Nanobody design against an amidohydrolase-related domain-containing protein from Hypsizygus marmoreus

Target: MSVKVCGYLVNEEAVLQHGIQMGLGTDGDMYTRSDTMCDSFIDIMGRAGLLGHARWVGVMVKGELRRCIALGNNDPYDYLPMPSREKIDQLKKVLHIEKEPRWYIYA

Starting nanobody, numbered sequentially along the chain: QVQLQESGGGLVQAGGSLRLSCVASGRTSRPNISVWFRQAPGKERKFVAAIGSRATSYAESVKGRFTISRDNAKNTVHLQMNSLKPEDTAVYYCHSFPLGSFESYWGKGTQVTVSS

In silico complex, binder last:
């Protein structure tokens, strides 16, 4: 049985733009951009009440390795229960996402 | 690969202080997010604090008493724990995940025991 995670494929540009808008950093070279995204991710997850819960993982999409913000999983040995509808809706609001989270094969 | 090792735990009286360290060794990815969790006997692992490049966040139960920081020159993350309470008794774990990687890392934990 394949382990699956439920979440959102990472949109790096959206994470970066959130960080810039919040004054957490700037665009620039790879190091500057990544620093901004780290602080942005903490702010995003904090606003959604998901800090310490959500995980950044690899998933397979049509044979390609992608990054995913995982909110839940079906792994019986390392179970991550889905968060409340309220937290999911808040994450959607912070990231301007209309879609529901989807299930992906864990990489 | 990266290995994380916590240190600085021990036995302390209530009201005392401890400083935990989490040292990363091996090939490291930068930048990353580091998180402290704690787990009391028979309880679920709980979030304590997180640090990115400069941003920090804390669980409400430790805010104002604990401070997370990082020393990039030493590949070390610290958790300064002040005004300790018996409720802070737990094994403390560090966790690191680089945003540019598909891997995340856990330490083996360090015991903190706070007596009355």

All structures and all rises or falls in binding described here are computed predictions, with no measurement to confirm them.

1. With p.Phe97Tyr and p.Leu99Phe in CDR3, computed binding goes up sharply, and this mutant becomes the working design. The pose shifts: Tyr97 leaves target Phe41 and Trp56 for Arg55, while Phe99 adds Phe41 to leucine's contacts with Met37, Cys38 and Trp56. Binder Gly100 gains a backbone hydrogen bond with target Trp56. An aromatic ring plausibly suits this hydrophobic patch, but neither change is tested alone.

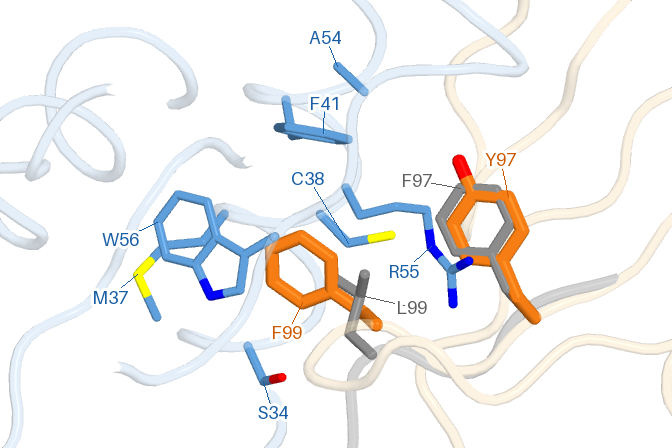
Changes p.Leu99Phe and p.Phe97Tyr near target Phe41, Arg55 and Trp56, with the old binder laid onto the new pose (old side chains gray, new orange, target residues blue). Here and below, any dashes link polar atoms that lie close in one sampled model; a bond that most other predictions lack is treated as absent in the text.

2. The CDR1 change p.Pro31Asn sends computed binding down. Asn31 keeps proline's packing on target Ser34 and Cys38 and adds a hydrogen bond to Ser34. Losses elsewhere, including the backbone bond from binder Gly100 to target Trp56, may outweigh that gain.

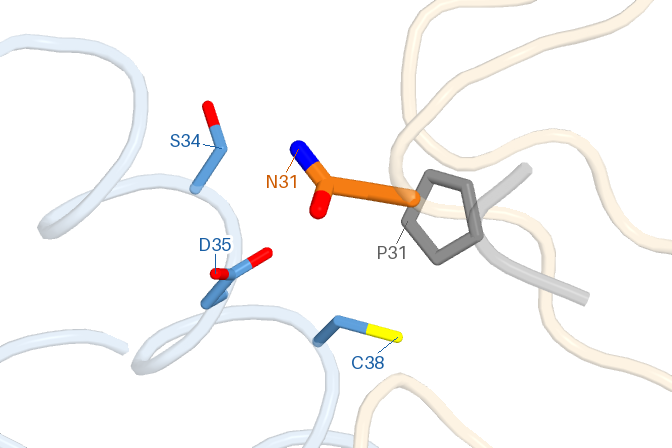
Change p.Pro31Asn beside target Ser34, Asp35 and Cys38.

3. Combining p.Ser53Met in CDR2 with p.Phe99Val, computed binding goes down steeply. The pose moves, and Met53 reaches target Cys38 but loses serine's hydrogen bond to Asp35. Val99 gives up target Met37 and Phe41, suggesting it is too small for the patch, though either change could be responsible.

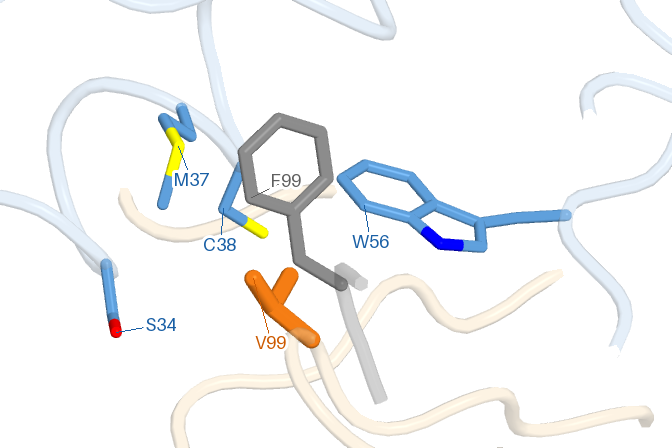
Change p.Phe99Val near target Met37, Cys38 and Trp56, with the old binder laid onto the new pose.

4. Computed binding goes up with p.Phe102Met in CDR3, which joins the working design. Like the ring before it, Met102 contacts target Val5, Arg55, Val57, Asn73 and Tyr106. It trades Ala70 for Leu80 and adds a backbone hydrogen bond to Tyr106. A flexible hydrophobic chain may fit this pocket more closely.

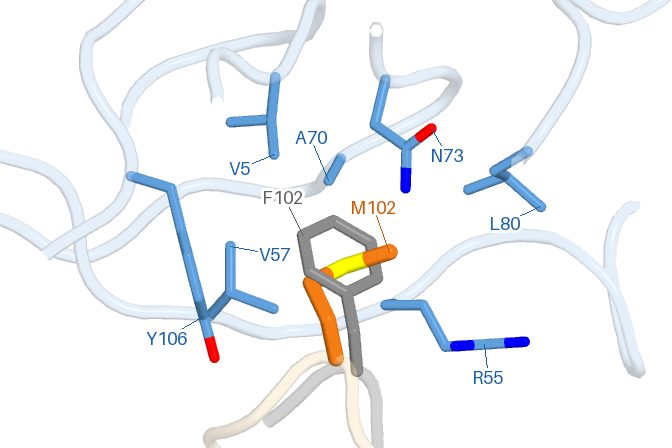
Change p.Phe102Met among target Val5, Val57, Leu80 and Tyr106.

5. For p.Ser104Arg in CDR3, computed binding goes down a long way. Serine only grazes target Arg55 and Asp78. Arginine forms a salt bridge with Asp78 and hydrogen-bonds to the Tyr79 backbone, but brings its positive charge close to Arg55. That repulsion, and binder Met102's loss of target Leu80, may explain the drop.

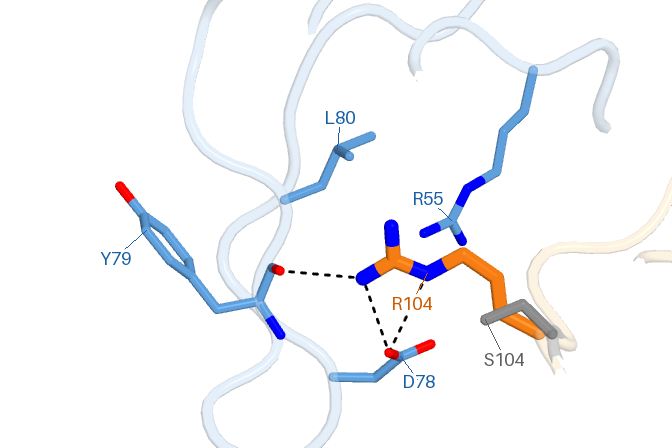
Change p.Ser104Arg near target Arg55, Asp78 and Tyr79.

6. Pairing p.Gly52Pro in CDR2 with the reversal p.Tyr97Phe, computed binding goes down heavily. The mutant cannot be placed reliably on the target, so its contacts are unknown. Binder Gly52 sits at the edge of contact with target Cys38, Asp39 and Ile42, where proline might distort the loop, but the two changes cannot be separated.

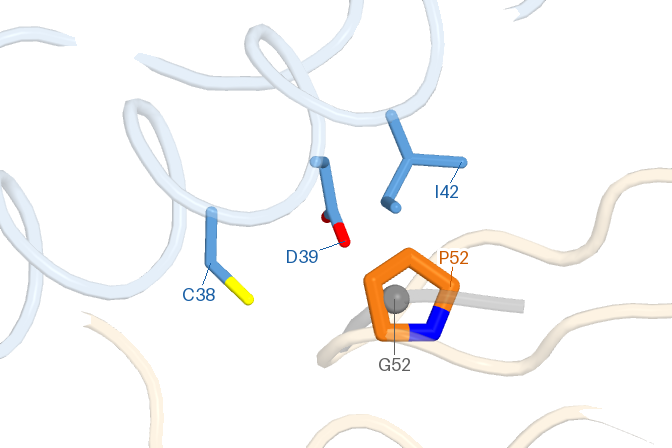
Change p.Gly52Pro near target Cys38, Asp39 and Ile42.

7. Together, p.Pro31Asn and p.Asn32Leu in CDR1 and p.Ser57Ile in CDR2 make computed binding go up, and all three enter the working design. Asn31 hydrogen-bonds to target Ser34 and Asp35, while position 32 has no lasting contact before or after. Ile57 settles against hydrophobic target Ile42 and Leu51, which serine hardly reached, and binder His95 gains target Gly52 and Arg55. Since p.Pro31Asn alone was unfavorable, the gain probably depends on one or both companion changes.

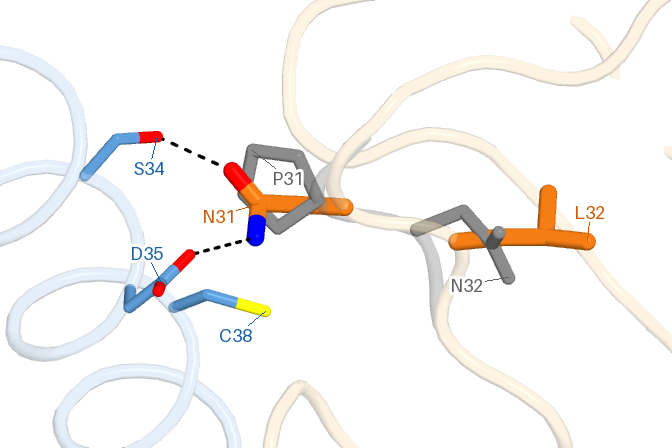
Changes p.Pro31Asn and p.Asn32Leu near target Ser34, Asp35 and Cys38.

8. This mutant carries p.Ser53Asp, p.Phe99Thr and p.Ser101Leu, and computed binding goes down sharply. No dependable pose emerges, so explanations are tentative. Asp53 would put negative charge beside target Asp35 and Asp39, and Thr99 removes the ring from the hydrophobic patch. Leu101 replaces a residue whose backbone pairs with target Trp56.

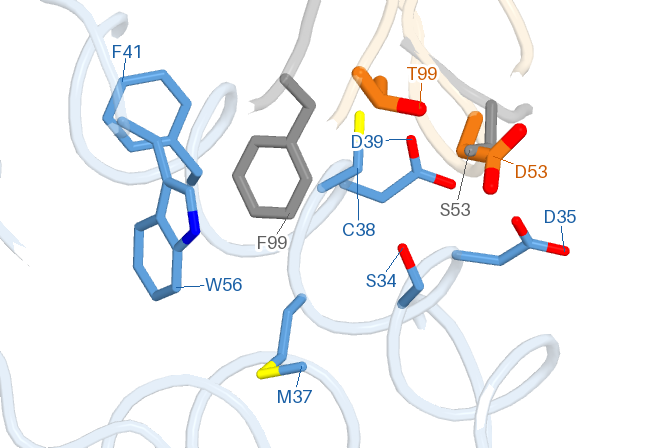
Changes p.Phe99Thr and p.Ser53Asp near target Asp35, Asp39, Phe41 and Trp56, with the mutant laid onto the earlier design's pose.

9. Computed binding holds about level with p.Glu103Val in CDR3, and the working design keeps glutamate. Glu103 only brushes target Arg55 and Asp78, and valine brushes Arg55 alone, so this side chain seems to contribute little.

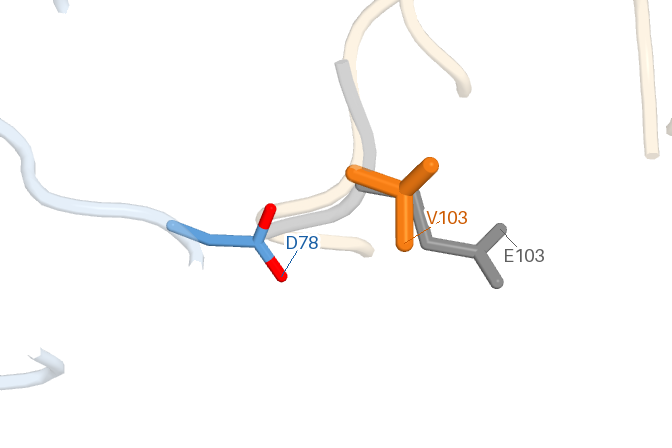
Change p.Glu103Val near target Asp78.

10. With p.Gly52Arg, computed binding goes down by a wide margin. Arg52 makes salt bridges with target Asp35 and Asp39 and lies against Cys38 and Ile42, far more than glycine offers. However, binder Arg30 loses target Tyr31 and its own salt bridge to Asp35, and binder Asn31 loses its bond to Ser34. The long side chain may displace existing interactions.

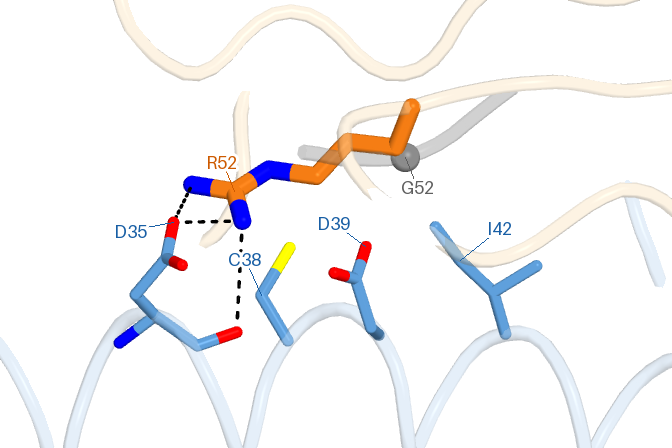
Change p.Gly52Arg among target Asp35, Cys38, Asp39 and Ile42.

11. Under p.Ile33Val, p.Met102Tyr and p.Ser104Tyr, computed binding goes down steeply. In CDR1, the shorter Val33 keeps target Ile42 but loses Cys38 and Phe41. Tyr102 touches only target Val57 and Gly58, abandoning most of methionine's pocket, and Tyr104 trades serine's hydrogen bond to Arg55 for one to Asp78. Lost hydrophobic packing is a likely cause, though no single change can be blamed.

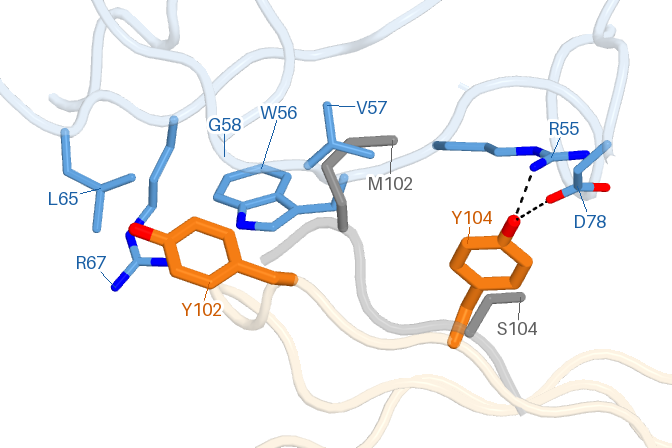
Changes p.Met102Tyr and p.Ser104Tyr near target Arg55, Val57, Gly58 and Asp78, with the old binder laid onto the new pose.

12. The CDR2 change p.Arg54Phe leaves computed binding much as it was and is not kept. The ring adds contact with target Asp35, while binder Ala55 loses target Ile42. Both residues at 54 bond to target Asp39 through their backbone, which may explain the tolerance.

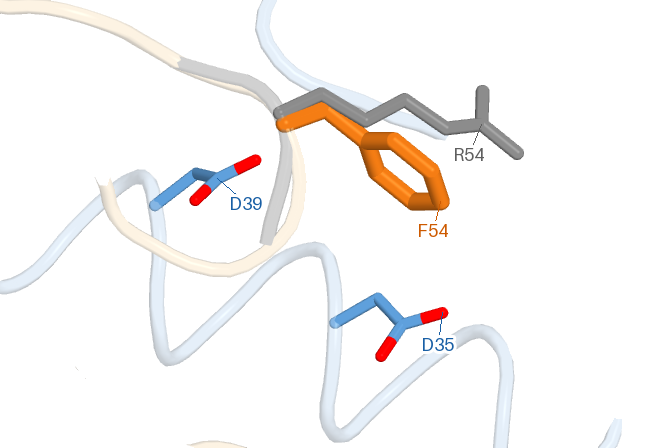
Change p.Arg54Phe beside target Asp35 and Asp39.

13. Computed binding goes down markedly with p.Asn31Ser and p.Ser104Asp. Ser31 loses asparagine's hydrogen bonds and its packing on target Ser34 and Cys38. Asp104 turns a hydrogen bond to target Arg55 into a salt bridge, which evidently does not rescue the pair and may carry costs of its own.

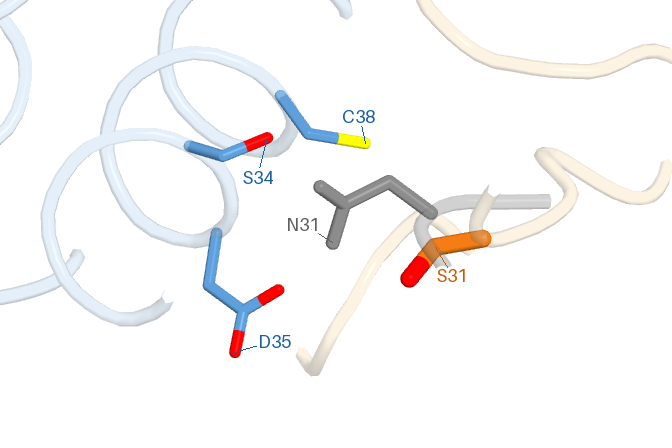
Change p.Asn31Ser near target Ser34, Asp35 and Cys38.

14. After p.Ile51Trp in CDR2, computed binding goes down. Neither side chain makes much contact with target Ile42, so the effect looks indirect. The bulky ring may disturb the loop, as binder Ala55 loses its backbone bond to target Asp39 and binder Ile57 comes away from Ile42.

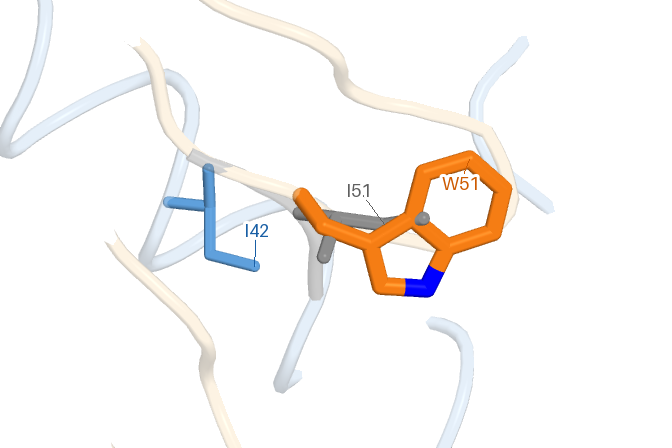
Change p.Ile51Trp near target Ile42.

15. When p.Tyr97Lys accompanies p.Phe99Val, computed binding goes down sharply. Lys97 bonds to the target Ala54 backbone, but loses tyrosine's hydrogen bond to target Gly52 and its packing on Gly52 and Arg55. Val99 again misses target Met37 and Phe41. Both rings disappear at once, so their separate worth is uncertain.

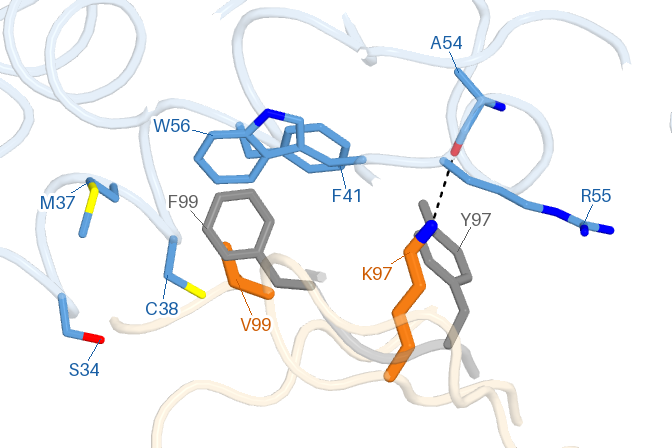
Changes p.Phe99Val and p.Tyr97Lys near target Met37, Phe41, Ala54 and Arg55.

16. With p.Asn31Glu, computed binding scarcely moves, and asparagine stays. Glu31 still hydrogen-bonds to target Ser34 and bonds to the Asp35 backbone, perhaps offsetting the loss of Cys38 and the like charge of Asp35.

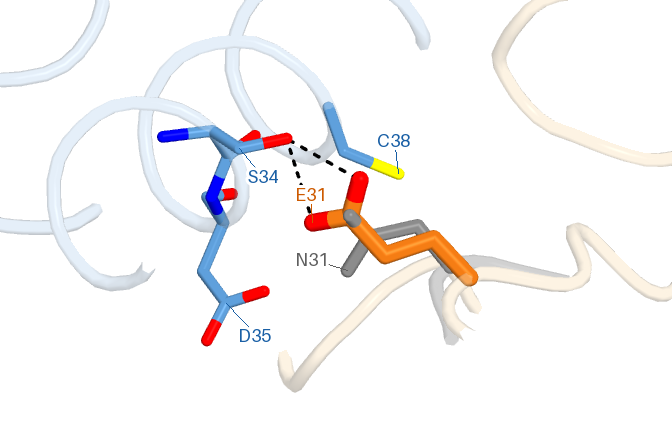
Change p.Asn31Glu beside target Ser34, Asp35 and Cys38.

17. For p.Ile51Met, p.Tyr97Arg and p.Ser104Asp together, computed binding goes down heavily. Met51 stays marginal to the interface. Arg97 loses tyrosine's packing and sits near the like charge of target Arg55. Asp104 forms a salt bridge with Arg55 but approaches negative Asp78, and binder His95 loses target Gly52 and Arg55. Either repulsion could contribute.

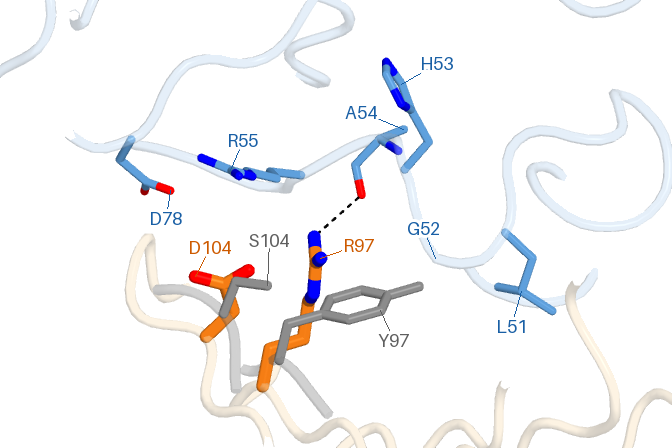
Changes p.Tyr97Arg and p.Ser104Asp near target Gly52, Ala54, Arg55 and Asp78.

18. The change p.Asn31Leu leaves computed binding about level and is not adopted. Leucine rests against target Ser34, Asp35 and Cys38 without asparagine's hydrogen bonds, suggesting those bonds are dispensable here.

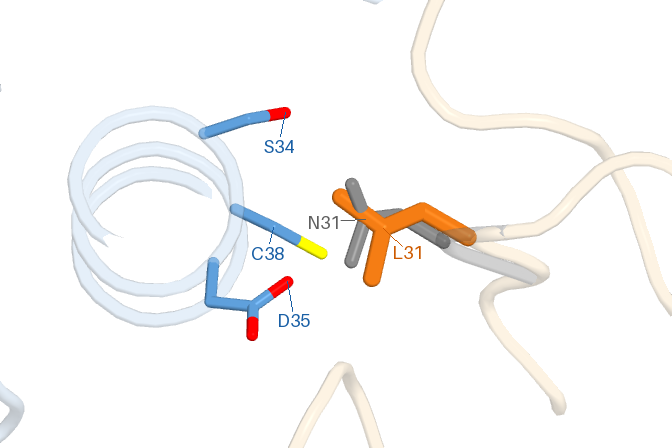
Change p.Asn31Leu beside target Ser34, Asp35 and Cys38.

19. Combining p.Arg30Glu in CDR1 with p.Ser101Asn, computed binding is essentially unchanged, so the working design stands. Glu30 loses arginine's contact with target Tyr31 and its salt bridge to Asp35. Asn101 keeps the backbone pairing with target Trp56, and binder residues 101 to 103 gain backbone bonds to Arg55. These effects may cancel.

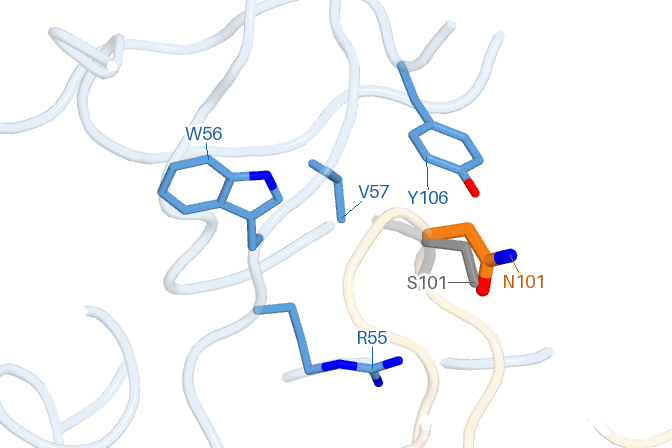
Change p.Ser101Asn near target Arg55, Trp56, Val57 and Tyr106.

The best design is mutant 7, carrying p.Pro31Asn, p.Asn32Leu, p.Ser57Ile, p.Phe97Tyr, p.Leu99Phe and p.Phe102Met. Its interface is confidently modelled, and its computed binding is far above that of the start.

Final sequence: QVQLQESGGGLVQAGGSLRLSCVASGRTSRNLISVWFRQAPGKERKFVAAIGSRATIYAESVKGRFTISRDNAKNTVHLQMNSLKPEDTAVYYCHSYPFGSMESYWGKGTQVTVSS

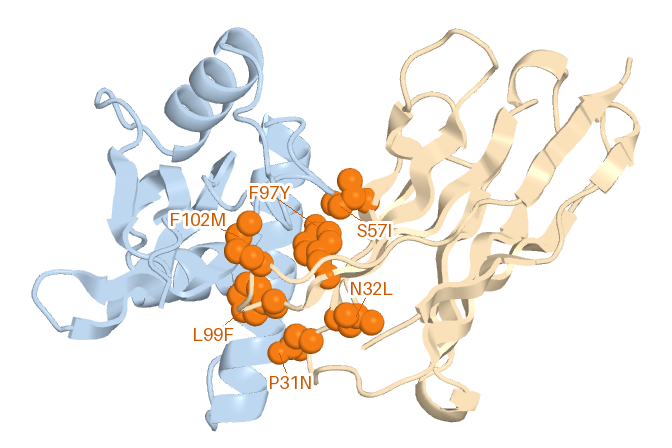
The whole final complex, with the target pale blue, the binder pale orange and side chains that differ from the start as orange spheres.

The predictions favor a binder that covers the target's hydrophobic patches. That means phenylalanine at binder position 99 against target Met37, Cys38, Phe41 and Trp56, and flexible methionine at 102 among Val5, Val57, Leu80 and Tyr106. Isoleucines at 33 and 57 cover target Ile42 and its surroundings, and tyrosine at 97 meets target Gly52 and Arg55. Of these choices, only Met102 is supported by a single change. Backbone hydrogen bonds complete the site, from binder 53 to 55 to target Asp39 and from binder 100 and 101 to target Trp56.

Binder positions 54 and 103 appear tolerant, and 31 accepts asparagine, glutamate or leucine in the final setting. The predictions favor keeping glycine at 52 and serine at 104, and avoiding tryptophan at 51. Mutants with a small residue at 99 or a positive one at 97 all fare badly, though always alongside other changes. Extra salt bridges are no guarantee of higher computed binding, particularly where they displace existing contacts or put like charges together.